Scientist: A tyrosine near the target's N terminus meets the binder through both its side chain and its backbone. The target is cyanophage baseplate Pam3 plug gp18 domain-containing protein, or possibly one domain of it.

Its sequence is: MSLRPYIPIEKDNLPEKFEFPFGIQTFIFGINYNSSEGYFTVDLYKADGTALVIGEKMVANQPLWSDVINPDMPAERIIPMDESDPTTDITFDNFGTNVRLYIDNLEEVND

The starting minibinder, 89 residues long, is: SEEKRLLEEVLRKEVEAMRVGQRFFRGEISREEAKRELERRFDEVIDAIKKLSPERREREIGGVAYLAYLYKLAVGESPEKMLRRLREQ

The predicted pose of the binder on its target:
């Protein structure tokens, strides 16, 4: 069984804020859609509400905040992509069901 | 399309399960309550996945992997019973 976990996001509930644990730390994600420009953004906060990243644009196949140097960032790599078609760009129509936020190196629980 | 509608249902059930985990991590429900609710929501996700064509189901395993991770964090044990149900077609 291939275990490539992704964060489930319903685009019809955006803008949305939710807690997400990475190991012993919990982060707060804010997911938004900029309808006038046609892209999604991510805000990232520490559990105490401290902002780490605001308005990070989701770009297909580009790991989020990959160029941010901050020891407080989650160690896990989060990549928006369509695993069946690496040439797919992110659109409102395909987000959630085809294009997903995949998590690299999340601890495998069981198989 | 029918498959798109089914995928949206899978996604909705996955988000519902994630929210149970969030309530536990916030201290709003006990571990015992979280275990019961996560198991129920996990079963609903599996039921929704099984409505998909066999070839599409493999791509939805990532959502199951994420929910299994949340279950282990909340409950402290592997969700083997639920993972076995996923493998039983």

Colleague: That tyrosine is target Y6, reached by binder helices 1 and 3. Every structure and outcome here is computed, with nothing measured.

Scientist: What does G63W/L73F do to the binder? In helix 3, G63 grazes target Y6 and L73 rests on target P21.

Colleague: It is predicted to be very harmful. No reliable binding arrangement emerges. Tryptophan may crowd the space beside target Y6, though either substitution could be responsible.

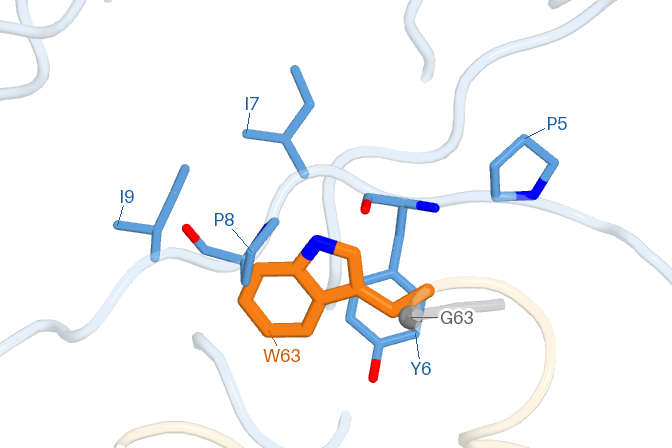
G63W is overlaid on the earlier pose, with the old residue gray, the new orange, and target P5 through I9 blue. In every panel, a dashed line is a polar contact in that particular model; only those that persist from model to model count as bonds in the text.

Scientist: And R12H/Q22N, in helix 1? R12 lies against target E10, and Q22 hydrogen-bonds to the backbone of target E19.

Colleague: This variant comes out ahead in the prediction and becomes the incumbent, the design we build on. H12 adds a hydrogen bond to target E10, while the shorter N22 keeps its backbone bond and nestles against target F18 and E19. Either gain could explain it.

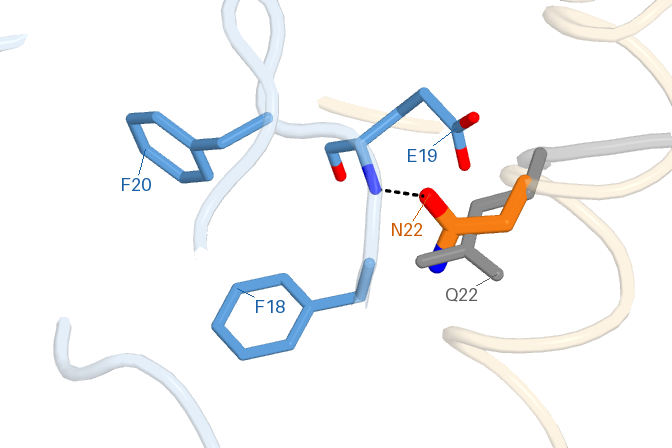
Q22N appears beside target F18, E19 and F20.

Scientist: What about V15K/R19K? On the same helix, V15 covers target P8, I9 and E10, and R19 forms a salt bridge with target E16.

Colleague: The pair is predicted to be harmful. K15 takes over the bridge and bonds to target P8's backbone, but K19 has no lasting partner. Binder E60, G62 and Y66 lose interactions with target Y6, which probably outweighs the gains.

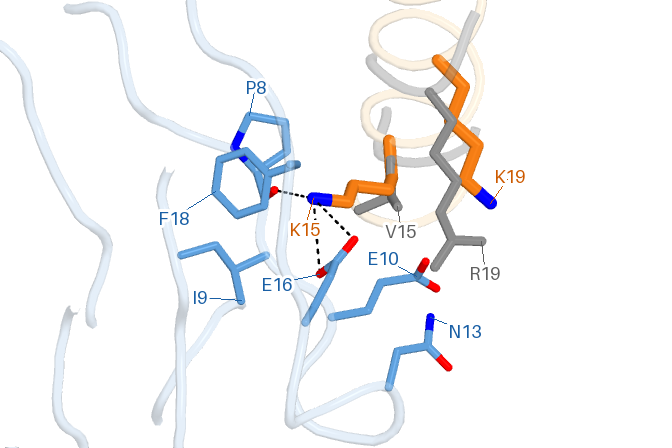
V15K/R19K is shown with target P8, I9, E10 and E16.

Scientist: Suppose we take E8R/V15F. Binder E8 only brushes target T97, while V15 sits on the target's P8 to E10 loop.

Colleague: That falls far behind in the prediction. R8 hardly reaches the target, F15 contacts target E16 and F18 instead of the loop, and binder Y66 parts from target Y6 and I103. The ring may be too large for valine's place.

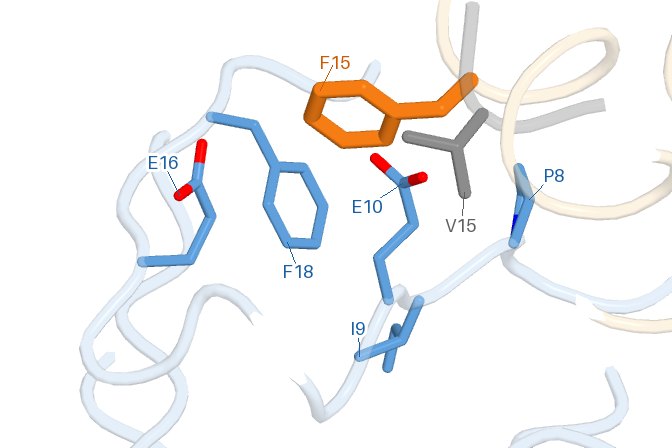
V15F is drawn among target P8, I9, E10, E16 and F18.

Scientist: How does E14I/E80N fare? E14, in helix 1, hydrogen-bonds to target Y6 and leans on Y6 and P8; E80, in helix 4, has no regular contact.

Colleague: It comes out behind in the prediction. N80 reaches target D111, but I14 keeps only target P8, and the backbone bond between binder G62 and target Y6 disappears. A looser hold on the tyrosine is the likely cost.

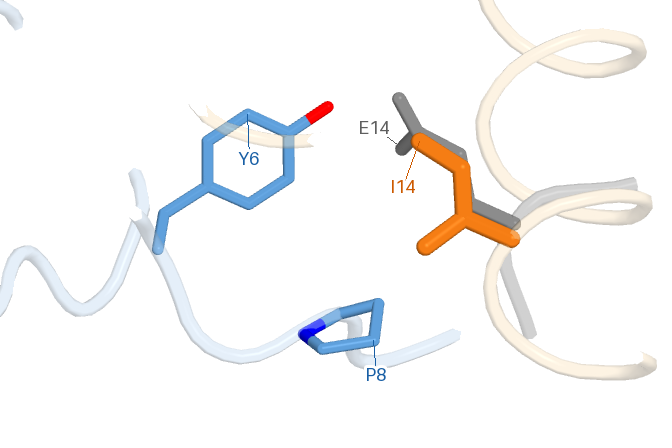
E14I is shown beside target Y6 and P8.

Scientist: And E8R/E60R? E8 skims target T97, while E60, in helix 3, hydrogen-bonds to target Y6 and pairs with target R100.

Colleague: The predicted harm is large. R8 still only skims the surface. R60 bonds to target T97's backbone, but puts a positive charge beside target R100. Repulsion replacing attraction plausibly hurts, although E8R may contribute.

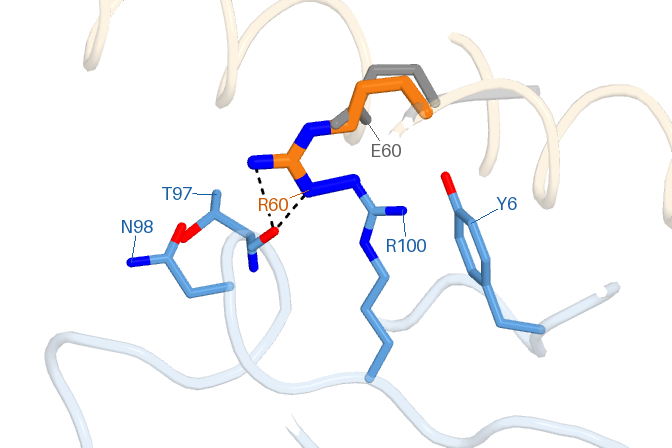
E60R appears with target Y6, T97, N98 and R100.

Scientist: What of E60D/L70K? E60 links target Y6 and R100, and L70, farther along helix 3, touches target P21.

Colleague: In the prediction, this trails the incumbent. D60 keeps the salt bridge, with its bond to target Y6 now made through its own backbone. K70 still touches target P21, but binder N22 loses target E19. The acid may be too short, or lysine ill suited to a nonpolar patch.

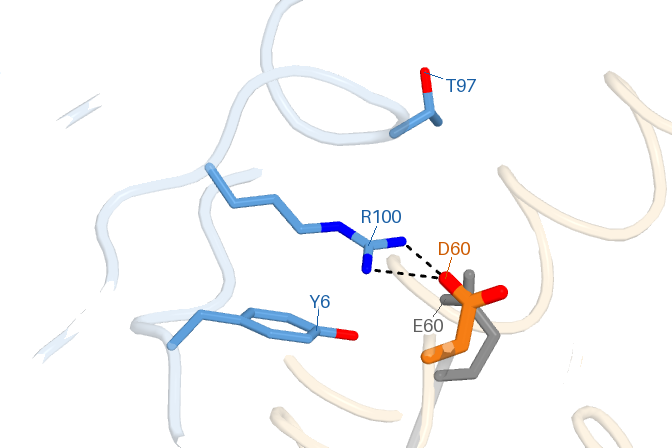
E60D is drawn with target Y6, T97 and R100.

Scientist: How about M18R/K81P? M18, in helix 1, lies across target P8 and F18; K81, in helix 4, has no stable target partner.

Colleague: Together they are predicted to be helpful, and both carry forward. R18 preserves the packing, adding a bond to target P8's backbone and a salt bridge to target E16. Arginine's long stem and charged tip seem suited to this mixed surface, though P81 could help without making contact.

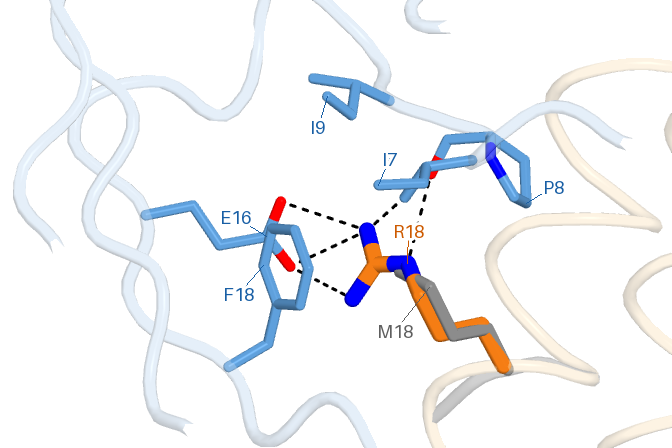
M18R is shown among target P8, E16 and F18.

Scientist: What happens with V15I/N22E? V15 meets target P8 through E10, and N22 bonds to target E19's backbone.

Colleague: The variant lands behind in the prediction. I15 keeps valine's partners, though binder L11 and H12 stop packing against target E10. E22 touches target F18 but loses the backbone bond and sits near target E19, which probably repels it.

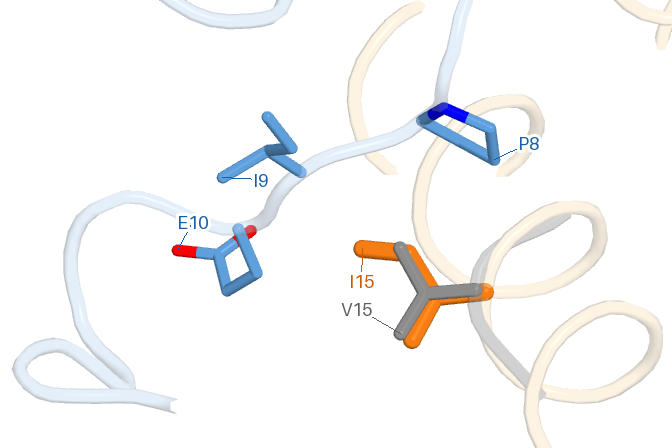
V15I appears against target P8, I9 and E10.

Scientist: And N22D/R56W? N22 has that backbone bond, while R56, in helix 3, bonds to target T97's backbone near the like-charged target R100.

Colleague: This is predicted to be severely harmful. The binder has no dependable placement, so contacts cannot explain it. An acid near target E19 and a bulky ring at binder position 56 are both suspects.

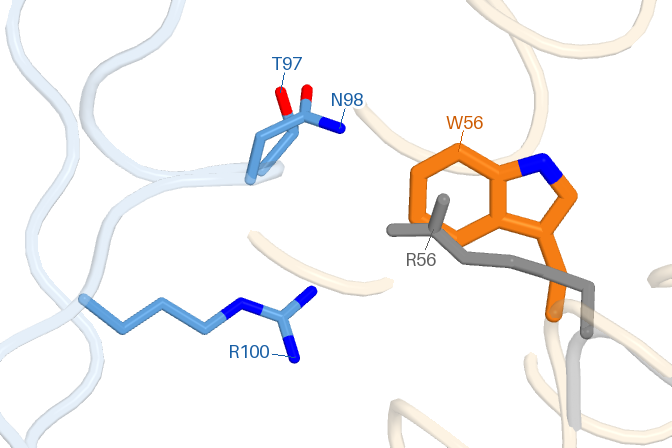
R56W is overlaid on the earlier pose beside target T97, N98 and R100.

Scientist: What does K4R/N22T give? K4, early in helix 1, grazes target D93, and N22 holds target E19's backbone.

Colleague: It is predicted to be harmless but no better, so the incumbent stays. R4 forms a salt bridge with target D93 while approaching the positive target K11. T22 trades the backbone bond for contact with target F18. Gains and losses may cancel.

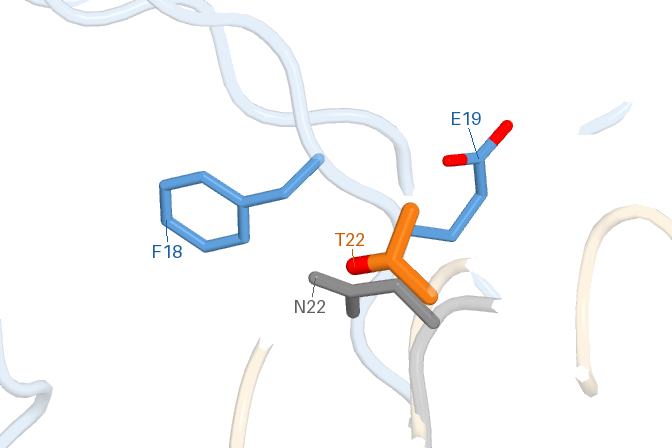
N22T is drawn beside target F18 and E19.

Scientist: And E14L/N22Q? E14 engages target Y6 and P8, and N22 again starts on target E19's backbone.

Colleague: They come out about level in the prediction, and neither is kept. L14 loses the hydrogen bond but still covers target Y6 and P8, while Q22 touches target F18 and bonds to target E19. Packing against the tyrosine may matter more here than bonding to it.

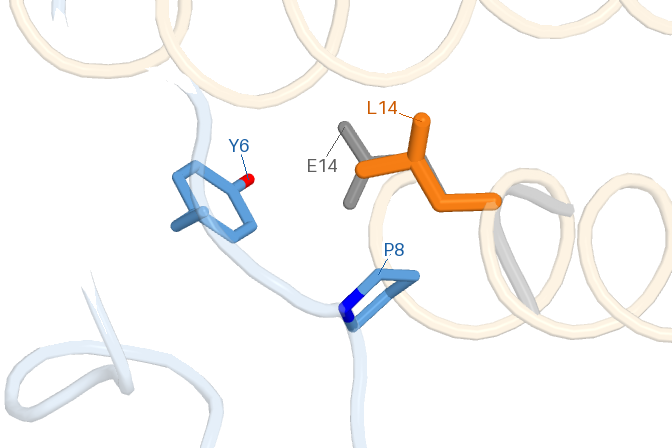
E14L appears with target Y6 and P8.

Scientist: From those same contacts, what does E14D/N22L do?

Colleague: The prediction puts it far behind. D14 keeps only target P8, and binder G62 loses its bond to target Y6, as with isoleucine at 14. L22 lies against target F18 and E19 without a hydrogen bond. Losing the tyrosine probably matters, though L22 may share the blame.

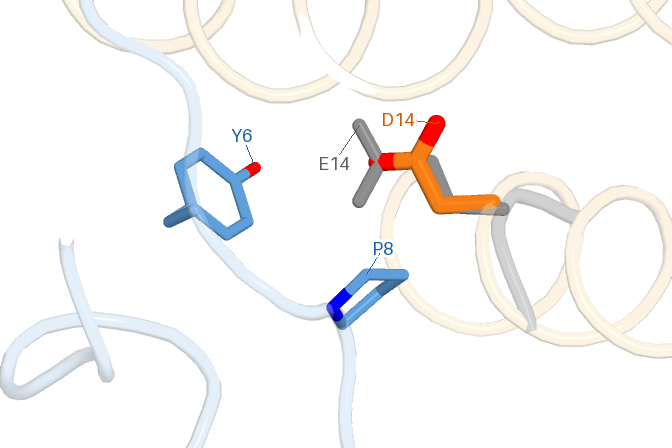
E14D is shown next to target Y6 and P8.

Scientist: Consider V15P/R59S. V15 rests on target P8 through E10. R59, in helix 3, pairs with target D82 and hydrogen-bonds to target S84, while its backbone bonds to target R100.

Colleague: That combination is predicted to be highly harmful. It yields no trustworthy complex. Proline could distort helix 1, and serine is probably too short to replace arginine's side-chain contacts.

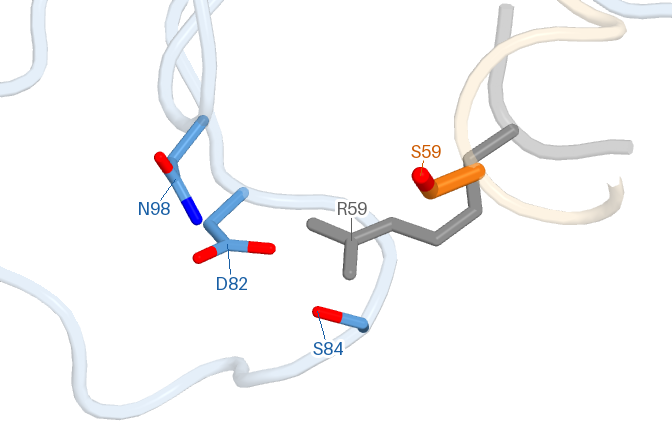
R59S is overlaid on the earlier pose with target D82, S84 and N98.

Scientist: What about L7V/H12K, in helix 1? L7 touches target T97, and H12 lies against target E10 and hydrogen-bonds to it.

Colleague: This pair comes out ahead in the prediction, making a new incumbent. V7 retains target T97, K12 scarcely reaches target E10, and binder F25 gains contact with target E19. Those changes don't readily explain the improvement.

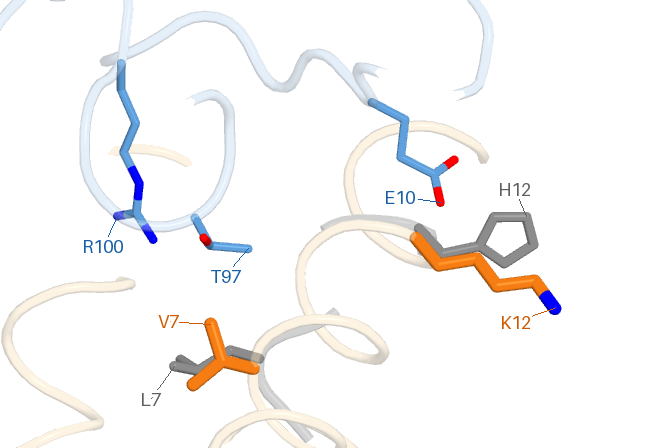
L7V/H12K is drawn with target E10, T97 and R100.

Scientist: And G62L/K72L, in helix 3? G62 bonds backbone to backbone with target Y6, and K72 rests against target V109.

Colleague: Substantial harm is predicted. The binder shifts, L62 meets target L3 instead of bonding to the tyrosine, and L72 loses steady contact. Binder R59 also loses its bridge to target D82. Glycine may permit a close approach that leucine blocks, though its effect isn't isolated.

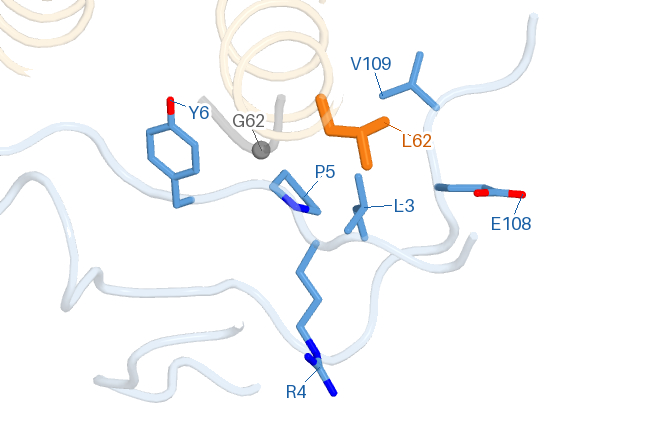
G62L appears with target L3 through Y6, E108 and V109.

Scientist: Which design is best overall?

Colleague: The one carrying L7V/R12K/M18R/Q22N/K81P, which comes out far ahead of the start in the prediction and has a confidently modelled interface.

Its sequence is: SEEKRLVEEVLKKEVEARRVGNRFFRGEISREEAKRELERRFDEVIDAIKKLSPERREREIGGVAYLAYLYKLAVGESPEPMLRRLREQ

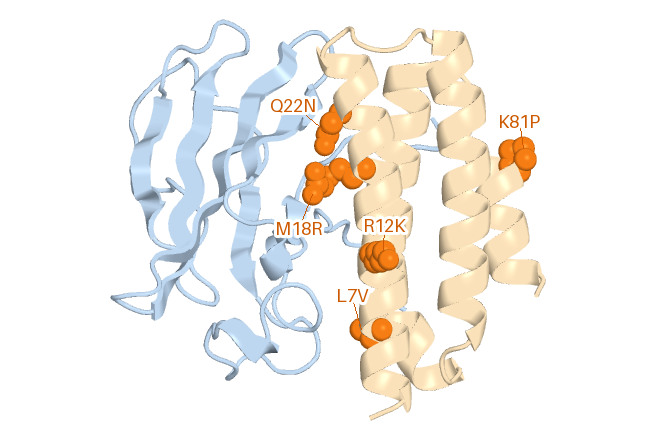
The final complex shows the target in pale blue and the binder in pale orange, with side chains changed from the start as orange spheres.

Scientist: So what does this target want from a binder?

Colleague: The predictions favor a close fit around target Y6 and P8: glutamate or leucine at binder position 14, a compact valine at 15 and glycine at 62, with binder L11 and Y66 supplying further packing. They also favor complementary charges, with binder R18 and R19 facing target E16, binder R59 facing target D82, and binder E60 facing target R100. Neutral polar side chains suit binder position 22, while binder F25, Y69, L70 and L73 enclose target P21.

Because the substitutions come in pairs, each individual preference is an inference. With that caution, the predictions favor avoiding acids at binder position 22, positive charge at 60, larger residues or proline at 15, bulk at 62 and 63, and anything that draws the binder away from target Y6.